# Chemical determinants of a modelled nanobody interface on an alphaproteobacterial acetyltransferase

The target is an acetyltransferase from Alphaproteobacteria, and the binder is a nanobody. The site on the target poses a mixed chemical problem. Acidic residues (Glu46, Glu79, Glu117, Glu143, Asp148) lie close to basic ones (Lys71, Lys81), while Met31, Ile80, Met83 and Phe124 offer nonpolar surface between them. A binder must therefore bury greasy side chains without stranding a charge, and must place each charge beside its opposite. All structures and binding effects described here are computed predictions, not laboratory measurements.

Residues are numbered sequentially along each chain, not by an antibody scheme. Each mutant is compared with the parent, meaning the best design so far.

Target sequence: MTTTDSGLAVHRESPLGDDLVLLFQRHTADMHADTPPESIHMMPREALVAPGIDFFVLRDHGRPVAMGAIKRIDDSHAEIKSMHVLTEERGHGHSRRLLDAVIGHARAAGYQRISLETGPQPIFAAARGLYHRAGFAECGPFEGYEADPFSVFMTLQLTS

Starting nanobody, the first parent: QVQLQESGGGLVQPGGSLRLSCAASGSINSNYNLGWYRQAPGKQREQVATIVWEGVAAYADSVKGRFTISRDNAKNTVYLQMNSLKPEDTAVYYCNALREFALGEGLTSWGQGTQVTVSS

The predicted pose of the binder on its target:
């Protein structure tokens, strides 16, 4: 319901903040699971600064514990990208808090639909469950994507 | 998963240039982050450059100003232009495609690598 748990807050922020390095390193490491961690650079955070991208951080008493972004496809449609919750912070409902905040922002910004890509593989089952419980449904590919047996596309209609 | 094939490696003198190409066997969508990594003998694989669909690139400090990554989305190809090459750039260079999912791990694909040797 509320983001007013003492010390827990989701805010729109610049991805370039110095205290966000750990989140981006962990996000990059998760995406390169077959590469030794010491060999991984951060993803280019600058890619998230572009017009049409809104970046969000969940902070616990000021400490960043989760992040996510939405990227504009057009005036009515956006895509969720770059969501990550620090492993040691999982199990506290942070993914749902962040997702709800992102959905709320998308609705307030006038988007009619938000979509995402995930995978059918067992390691993504928790993510698919999260999206289903938030009201997302499977859909066909959007915005230049193609059908792919290794991808699941999901969408949520916003009543705005 | 996409399959990746590098080309363009070879032997070059210090100060010389090479252009690496990496062709993908399949369509690369906007959730693919493409990149070049390298591994010198006895060393860990390191990121050299990465580029997102929109063309925003990032570089390792050791190659900034000398290397340029670019992508041709219509041809499903990523390039690495390497100028002012130094002996310490000698390595096997690997193309990488990372398909980013909204939450959790993405999917990665690696090429087989192409050797770049910089020596007098």
């Amino acid at each position: 319901m509320t983001t007013t748990d003492s010390g827990l807050a989701v805010h729109r922020e610049s991805p370039l903040g110095d205290d966000l390095v750990l989140l981006f390193q962990r996000h990059t490491a998760d995406m390169h699971a077959d590469t030794p961690p010491e060999s991984i650079h951060m993803m280019p955070r600058e890619a998230l600064v572009a017009p049409g991208i809104d970046f969000f951080v969940l902070r616990d008493h000021g400490r960043p514990v989760a992040m996510g972004a939405i990227k504009r496809i057009d005036d009515s449609h956006a895509e969720i990208k770059s969501m990550h919750v620090l492993t040691e912070e999982r199990g506290h409902g942070h993914s749902r808090r962040l997702l709800d905040a992102v959905i709320g922002h998308a609705r307030a910004a006038g988007y009619q639909r938000i979509s995402l890509e995930t995978g059918p593989q067992p390691i993504f089952a928790a993510a698919r469950g999260l999206y289903h419980r938030a009201g997302f449904a499977e859909c066909g590919p959007f915005e230049g994507y193609e059908a792919d047996p290794f991808s699941v596309f999901m969408t949520l209609q916003l009543t705005s | 998963q996409v399959q990746l094939q590098e080309s363009g490696g070879g032997l070059v003198q210090p100060g010389g240039s090479l252009r690496l190409s990496c062709a993908a066997s399949g369509s690369i969508n906007s959730n693919y982050n493409l990149g070049w990594y390298r591994q010198a003998p006895g060393k860990q694989r390191e990121q050299v450059a990465t580029i997102v669909w929109e063309g925003v690139a990032a570089y390792a400090d050791s190659v900034k100003g000398r290397f340029t990554i670019s992508r041709d989305n219509a041809k499903n190809t990523v390039y690495l232009q390497m100028n002012s090459l130094k002996p310490e750039d000698t390595a096997v260079y690997y193309c990488n495609a990372l398909r980013e999912f909204a939450l959790g791990e993405g999917l990665t694909s690696w090429g087989q690598g192409t050797q770049v040797t910089v020596s007098s």

## 1. Mutations S30F and V52P

In the parent, binder Ser30 (CDR1) hydrogen-bonds to the target's Tyr145, and binder Val52 (CDR2) rests against the target's Ala47. The mutant puts an aromatic ring at the first position and a rigid proline at the second.

Predicted binding is essentially unchanged, so the parent is kept. Phe30 now lies against target Glu143, Gly144 and Tyr145, whereas Pro52 has no lasting contact and binder Ala58 loses its touch on Pro44. New aromatic contact in CDR1 may offset what CDR2 gives up.

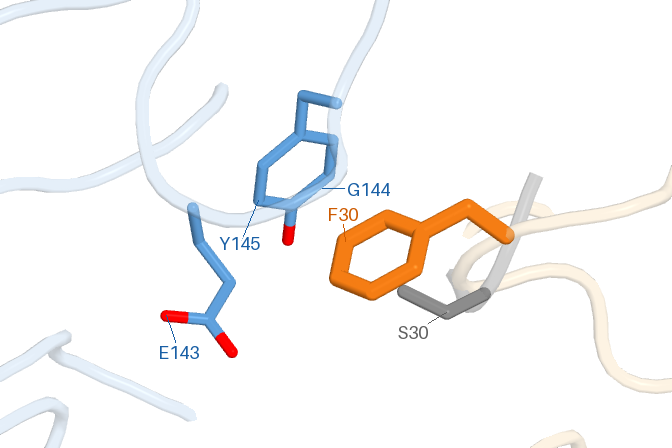
Close-up of S30F with the old binder laid onto the new pose, showing the old side chain in gray, the new one in orange and target residues Glu143, Gly144 and Tyr145 in blue. In every panel, a dashed line is a polar contact in that particular model; the text goes by what most predictions agree on, which may be fewer bonds.

## 2. Mutations V52E, A102D and T108I

Binder Val52 again starts against target Ala47. Binder Ala102 (CDR3) sits on target Ile80 and shares backbone hydrogen bonds with Met83 and Glu117, while binder Thr108 only grazes Met31, His32 and Asp34.

The triple mutant is expected to reduce affinity, and the parent stands. The model finds no reliable placement for it, so no new contacts can be read. One plausible factor is A102D, which would bring a negative charge to a spot bordered by nonpolar Ile80 and acidic Glu117.

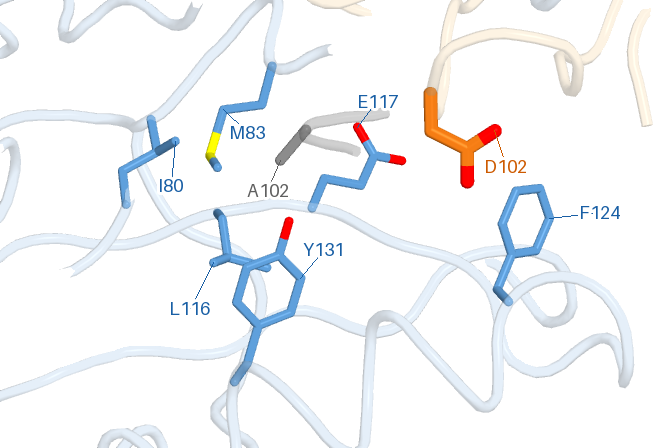
Close-up of A102D, with the mutant laid onto the earlier design's pose and target residues Ile80, Met83, Leu116, Glu117, Phe124 and Tyr131 drawn.

## 3. Mutations S27N, S30E and E100L

Binder Ser27 lies at the margin, near target Glu146. Ser30 hydrogen-bonds to target Tyr145. Binder Glu100 (CDR3) rests on target Met31 and hydrogen-bonds to Ser82, through both its side chain and its backbone.

Weaker binding is predicted for this mutant, which is not carried forward. Its pose is too uncertain to describe. Glu30 would place an acid in the neighborhood of target Glu143, so charge repulsion may contribute, though the three mutations are not separated.

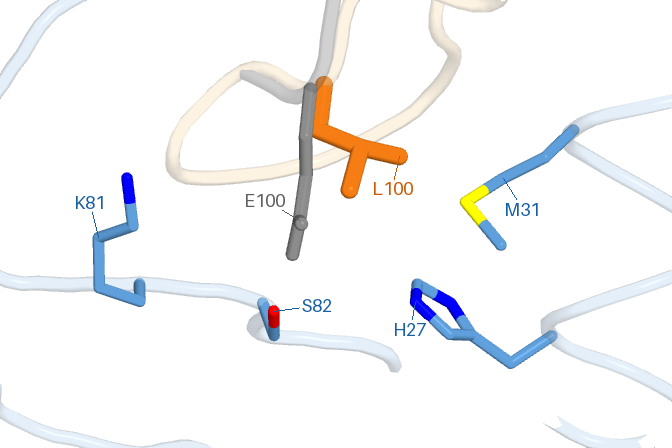
Close-up of E100L, with target residues His27, Met31, Lys81 and Ser82 drawn.

## 4. Mutations F101Y and G106H

Binder Phe101 (CDR3) covers a patch formed by target Glu117, Thr118, Gly119 and Phe124. Binder Gly106 makes only marginal contact with Asp30 and Met31.

The mutant is predicted to bind about as well as the parent, which remains in place. Tyr101 keeps the whole patch and adds a side-chain hydrogen bond to the backbone of target Phe150; His106 settles against Asp30 and Met31. Binder Glu100, however, loses its hydrogen bonds to Ser82, and these changes may roughly cancel.

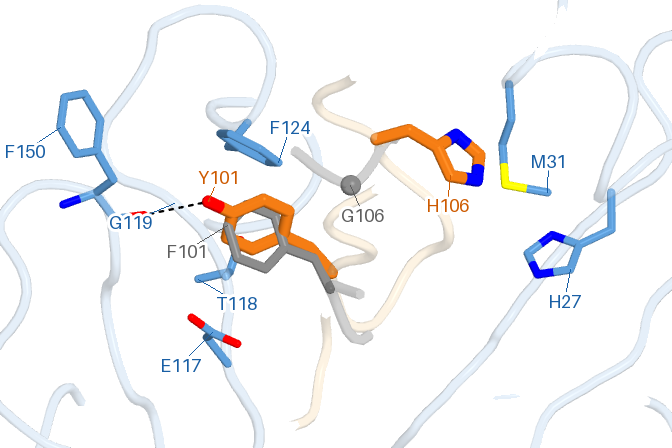
Close-up of F101Y and G106H, with target residues His27, Met31, Glu117, Thr118, Gly119, Phe124 and Phe150 drawn.

## 5. Mutations S30R, G104D and L107S

Ser30 hydrogen-bonds to target Tyr145 as before. Binder Gly104 brushes target Met83, and binder Leu107 lightly meets Gln121 and Phe150.

No clear change in affinity is expected, and the parent is retained. Arg30 forms a salt bridge with target Glu79. Asp104 pairs with target Arg90 and hydrogen-bonds to His84, but it also lies near Asp30, a like charge. Ser107 has no steady partner, and Ala102 loses Ile80. Favorable and unfavorable charge contacts may balance out.

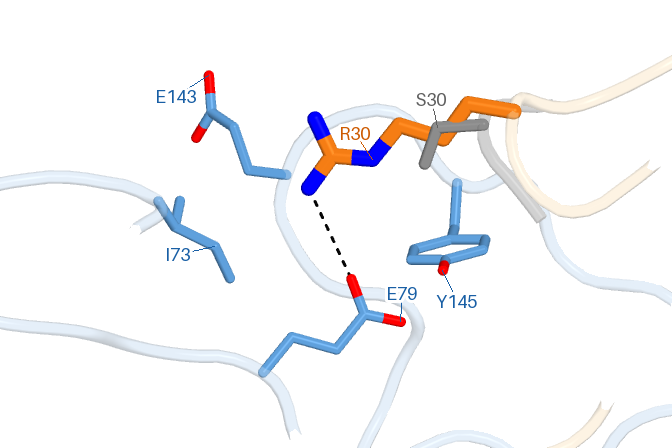
Close-up of S30R, with target residues Ile73, Glu79, Glu143 and Tyr145 drawn.

## 6. Mutations S30D and V56R

Here Ser30, with its hydrogen bond to target Tyr145, is changed together with binder Val56 (CDR2), which lies against target Glu46 and Ala47.

Predicted binding is weaker, and the parent is unchanged. The modelled pose cannot be trusted in detail. Asp30 would again set an acid near target Glu79 and Glu143, a likely source of repulsion. The contacts do not show why arginine near Glu46 fails to compensate.

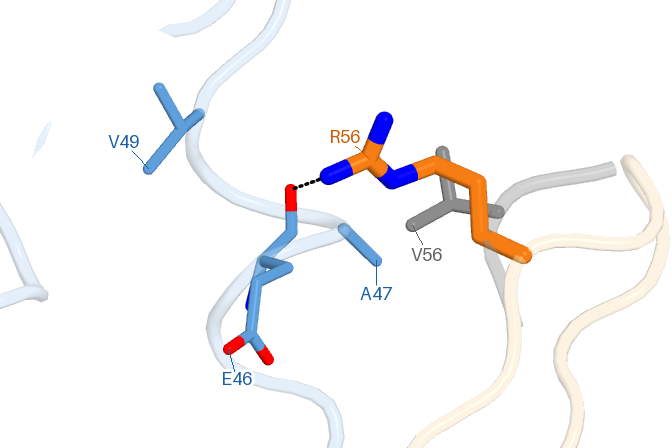
Close-up of V56R, with target residues Glu46, Ala47 and Val49 drawn.

## 7. Mutations S27D and A102E

Ser27 touches target Glu146 only lightly. Ala102 is more enclosed: it meets target Ile80 and pairs through its backbone with Met83 and Glu117.

This mutant is expected to reduce affinity, so it is set aside. No dependable pose emerges. Both new side chains are acids placed near target acids, Glu146 for Asp27 and Glu117 for Glu102, which makes repulsion a reasonable inference without showing which mutation matters more.

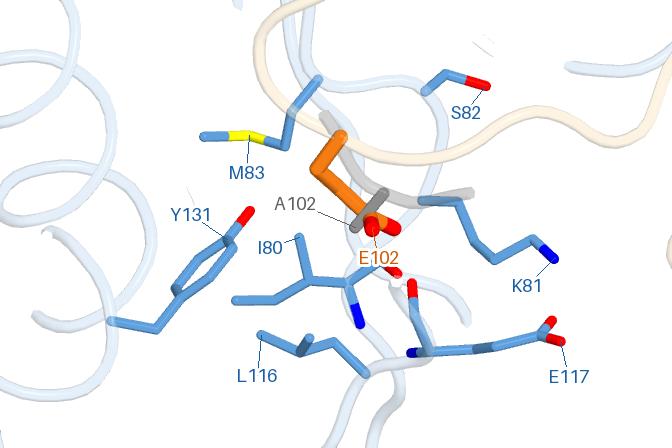
Close-up of A102E, with target residues Ile80, Lys81, Ser82, Met83, Leu116, Glu117 and Tyr131 drawn.

## 8. Mutations N31F and L98Y

Binder Asn31 (CDR1) hydrogen-bonds to target Glu79, Lys81, Glu117 and Tyr145. Binder Leu98 (CDR3) nestles against target Met31 and His32.

The prediction barely distinguishes this mutant from the parent, and the parent continues. Phe31 keeps no steady contact, and Tyr98 holds Met31 but not His32. In exchange, binder Ser30 rests on Tyr145, Tyr32 on Met43 and Trp53 on Ile53. These new nonpolar contacts may make up for the lost polar ones.

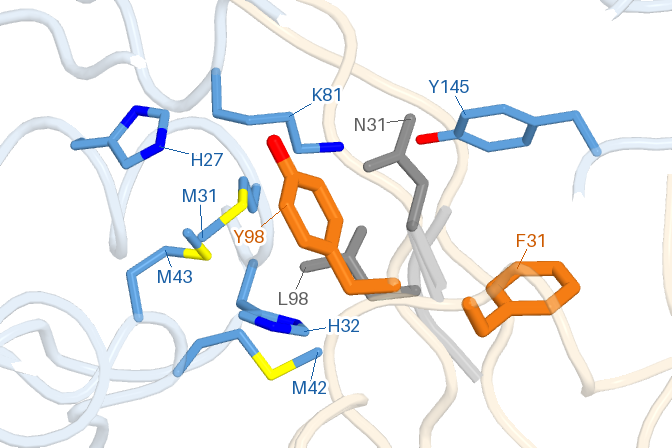
Close-up of L98Y and N31F, with target residues His27, Met31, His32, Met42, Met43, Lys81 and Tyr145 drawn.

## 9. Mutations E105H and G106L

Binder Glu105 (CDR3) lies against target Asp30, an acid facing an acid. Its neighbor Gly106 hardly reaches Asp30 and Met31.

Affinity is predicted to stay level, and the parent is not replaced. His105 moves onto target Met31, while Leu106 gains little, with only slight contact to Asp30. Elsewhere, binder Glu100, Phe101 and Ala102 each lose a contact. Removing the like charge at 105 might help, but those losses could hide any benefit.

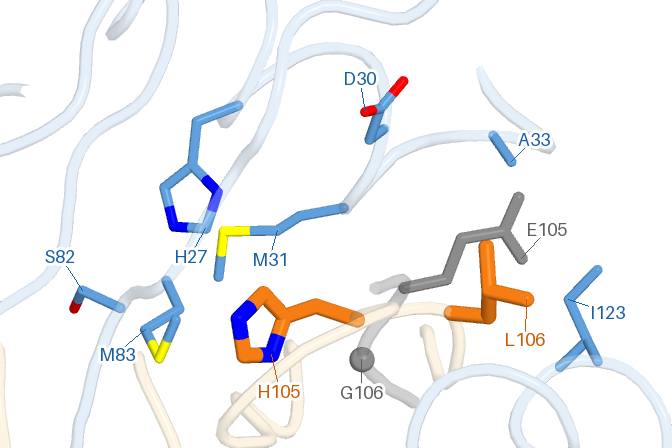
Close-up of E105H and G106L, with target residues His27, Asp30, Met31, Ala33, Ser82, Met83 and Ile123 drawn.

## 10. Mutations N33H, V52I and F101Q

Binder Asn33 (CDR1) rests on target Met43, Val52 on target Ala47, and Phe101 on the patch of Glu117, Thr118, Gly119 and Phe124.

Predicted binding holds steady, with no new parent. His33 and Ile52 keep the contacts of the residues they replace. Gln101 gives up Gly119 and Phe124 but hydrogen-bonds to the backbones of target Thr118 and Phe150. Position 101 thus seems able to trade aromatic contact for polar contact without a clear net effect.

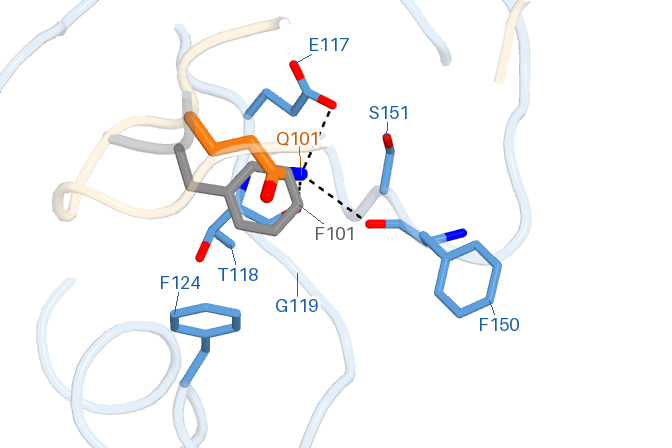
Close-up of F101Q, with target residues Glu117, Thr118, Gly119, Phe124, Phe150 and Ser151 drawn.

## 11. Mutations S27D, E54Y and R99P

Two charged anchors change here. Binder Glu54 (CDR2) forms a salt bridge with target Lys71, and binder Arg99 (CDR3) forms salt bridges with Glu117 and Asp148 and a hydrogen bond to Ser151. Ser27 only skims Glu146.

The mutant is expected to bind more weakly, and the parent survives. Its placement is unreliable. Neither tyrosine nor proline carries the charge needed for those salt bridges, so their loss is the likeliest reason, although S27D is also present.

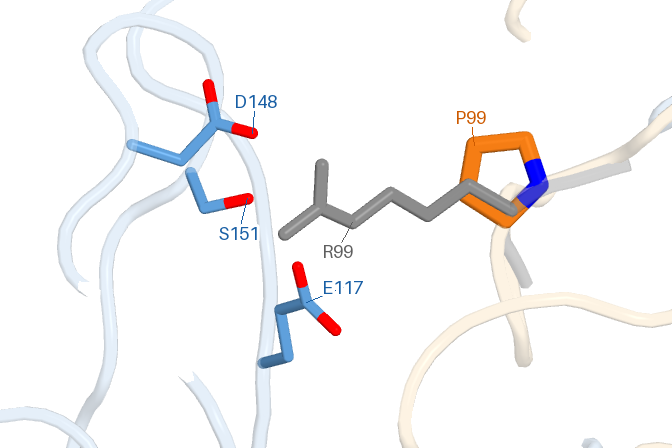
Close-up of R99P, with the mutant laid onto the earlier design's pose and target residues Glu117, Asp148 and Ser151 drawn.

## 12. Mutations V56H, L103Y and G106M

Val56 sits against target Glu46 and Ala47. Binder Leu103 (CDR3) lies on target Met83 and Ala127, and its backbone hydrogen-bonds to Tyr131. Gly106 stays at the fringe, by Asp30 and Met31.

Reduced affinity is predicted, and the mutant is dropped. The model offers no firm pose. Tyr103 is larger than leucine and may not fit where Leu103 meets the target, but the other two mutations could also contribute.

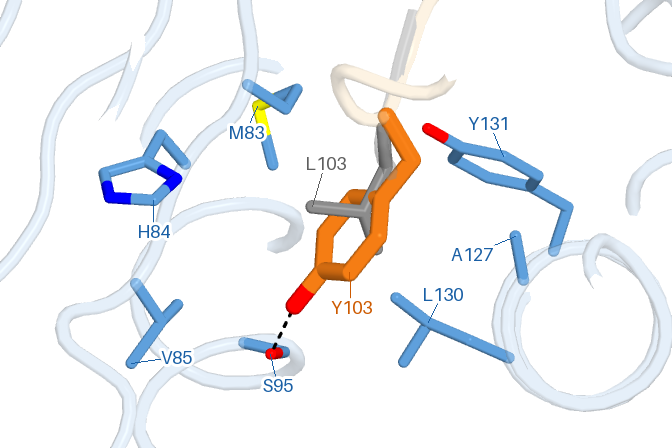
Close-up of L103Y, with target residues Met83, His84, Val85, Ser95, Ala127, Leu130 and Tyr131 drawn.

## 13. Mutations F101Y and L103G

Phe101 covers target Glu117, Thr118, Gly119 and Phe124. Two residues on, Leu103 contributes side-chain contact with Met83 and Ala127 and a backbone hydrogen bond to Tyr131.

The double mutant is expected to enhance affinity and becomes the new parent. Tyr101 retains the patch and hydrogen-bonds to the backbone of target Phe150. Gly103 keeps only the backbone bond to Tyr131. Since F101Y brings no clear gain alongside G106H, L103G may matter here, but the contacts do not explain how losing a side chain would help.

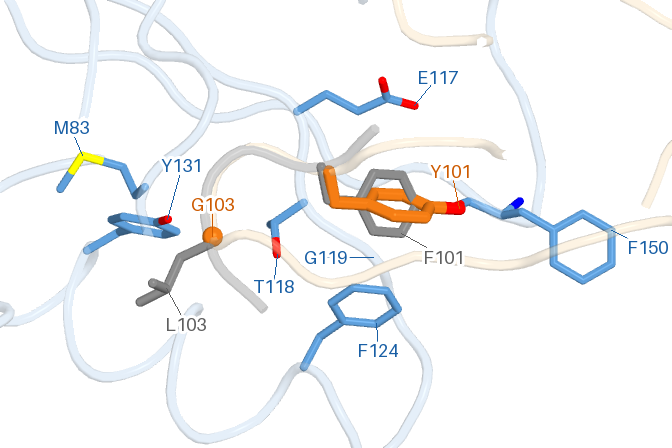
Close-up of F101Y and L103G, with target residues Met83, Glu117, Thr118, Gly119, Phe124, Tyr131 and Phe150 drawn.

## 14. Mutations N31E and N33Y

In the new parent, Asn31 hydrogen-bonds to target Lys81, Glu117 and Tyr145, and Asn33 rests on Met43.

Predicted binding is far weaker, and the parent is kept. No convincing pose is found. Asn31 is neutral and can serve both a base and an acid; Glu31 would be repelled by Glu117, which may outweigh any attraction to Lys81. The share due to N33Y is unknown.

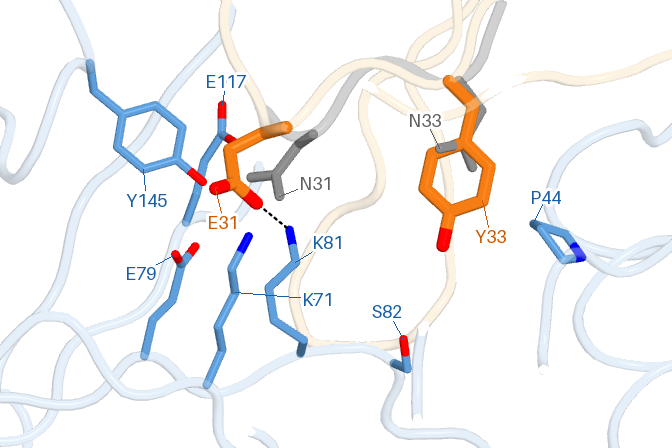
Close-up of N31E and N33Y, with target residues Pro44, Lys71, Glu79, Lys81, Ser82, Glu117 and Tyr145 drawn.

## 15. Mutations S30R, Y32T and T108D

In this parent, Ser30 only grazes target Lys81 and Tyr145, binder Tyr32 has no steady target contact, and Thr108 hydrogen-bonds to Asp34.

The triple mutant is expected to enhance affinity by a large margin, and it replaces the parent. Arg30 lies on Tyr145 and hydrogen-bonds to the backbone of Glu143. Asp108 contacts and hydrogen-bonds to His32, while Thr32 still touches nothing steadily. Binder Ser27 and Asn29 also gain hydrogen bonds, to Asp148 and Glu117. Longer polar reach at position 30 is one likely contributor, but the mutations are not isolated.

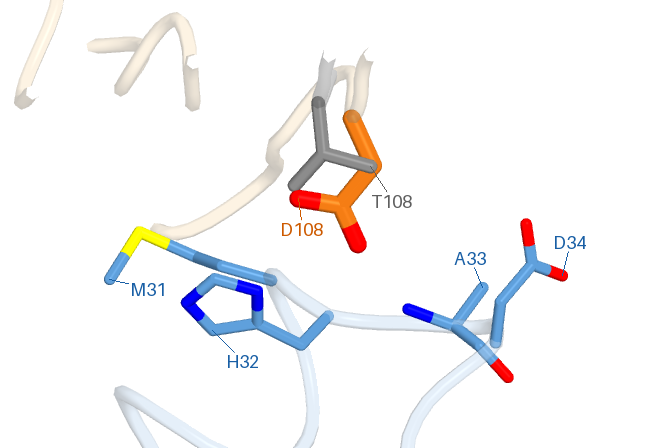
Close-up of T108D, with target residues Met31, His32, Ala33 and Asp34 drawn.

## 16. Mutations N29L and N96S

Binder Asn29 (CDR1) now hydrogen-bonds to target Glu117 and rests on Tyr145. Binder Asn96 comes only marginally near His32.

A large drop in affinity is predicted, and the parent remains. The whole pose shifts: Leu29 has just faint contact with the target, Ser96 has none that lasts, and Arg30 loses both Glu143 and Tyr145. Leucine's side chain cannot hydrogen-bond to Glu117, which probably weakens this end of CDR1.

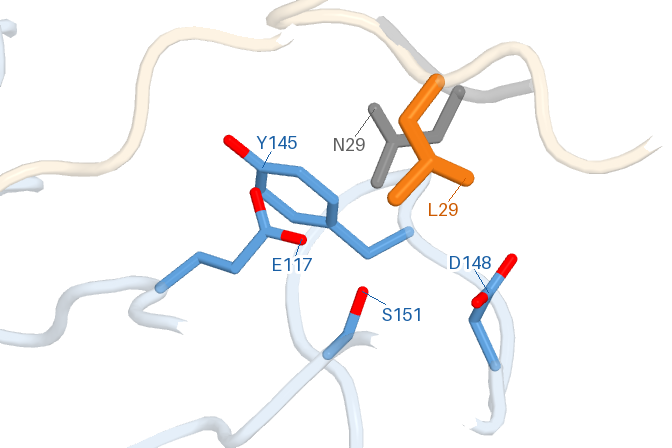
Close-up of N29L, with target residues Glu117, Tyr145, Asp148 and Ser151 drawn.

## 17. Mutations N31F, E54Q and G104A

Asn31 hydrogen-bonds to target Lys81, Glu117 and Tyr145, Glu54 forms its salt bridge with Lys71, and Gly104 shares backbone hydrogen bonds with Met83.

This mutant is predicted to bind far more weakly, and the parent is not displaced. Its pose is unresolved. Gln54 is neutral and cannot maintain the salt bridge to Lys71, a probable part of the loss, but the three mutations cannot be told apart.

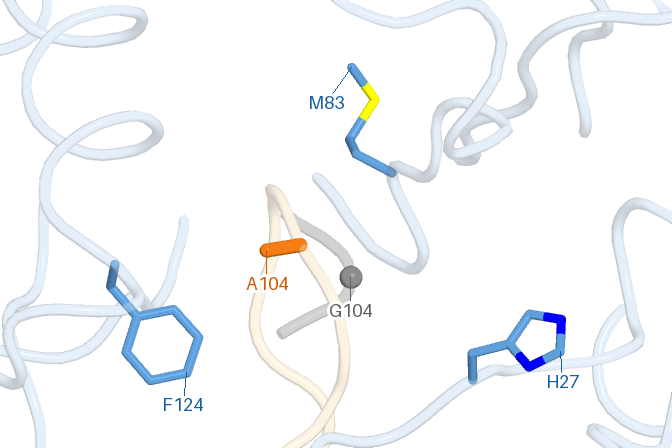
Close-up of G104A, with target residues His27, Met83 and Phe124 drawn.

## The final design and what this target wants

The best design is the mutant from section 15, which carries S30R, Y32T, F101Y, L103G and T108D. Its predicted binding is far stronger than that of the starting nanobody.

Final nanobody: QVQLQESGGGLVQPGGSLRLSCAASGSINRNTNLGWYRQAPGKQREQVATIVWEGVAAYADSVKGRFTISRDNAKNTVYLQMNSLKPEDTAVYYCNALREYAGGEGLDSWGQGTQVTVSS

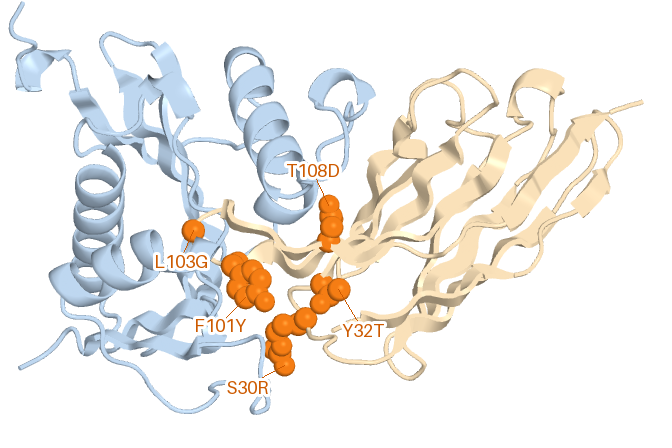
The whole final complex, with the target in pale blue, the binder in pale orange and the side chains that differ from the start shown as orange spheres.

The predictions favor a binder that answers this target's charges precisely. Arg99 faces Glu117 and Asp148, and Glu54 faces Lys71; every mutant that removes either charge is predicted to be weaker, though always with other mutations present. In CDR1, polar Asn29 and Asn31 suit the mixed ground around Glu117, Lys81 and Tyr145. Phenylalanine at 31 is tolerated in the starting design but appears in a much weaker combination later. Position 30 accepts phenylalanine or arginine, with arginine part of the best design, whereas both acids tried there appear in weaker mutants.

In CDR3, position 101 favors a side chain that covers the patch around Glu117 and Phe124 and can also hydrogen-bond, as tyrosine does. Position 102 favors a small, uncharged residue against Ile80, since both acids tried there accompany losses. Glycine at 103 belongs to the improved designs, while tyrosine there does not help. Aspartate at 108 suits His32, though its own effect is not isolated.

In CDR2, the predictions favor modest nonpolar residues at 52 and 56, beside Ala47. Isoleucine and even proline are tolerated at 52, but glutamate there, and arginine or histidine at 56, occur only in weaker mutants. Above all, the predictions advise against adding acids near Glu79, Glu117 and Glu143, and against giving up the salt bridges to Lys71, Glu117 and Asp148.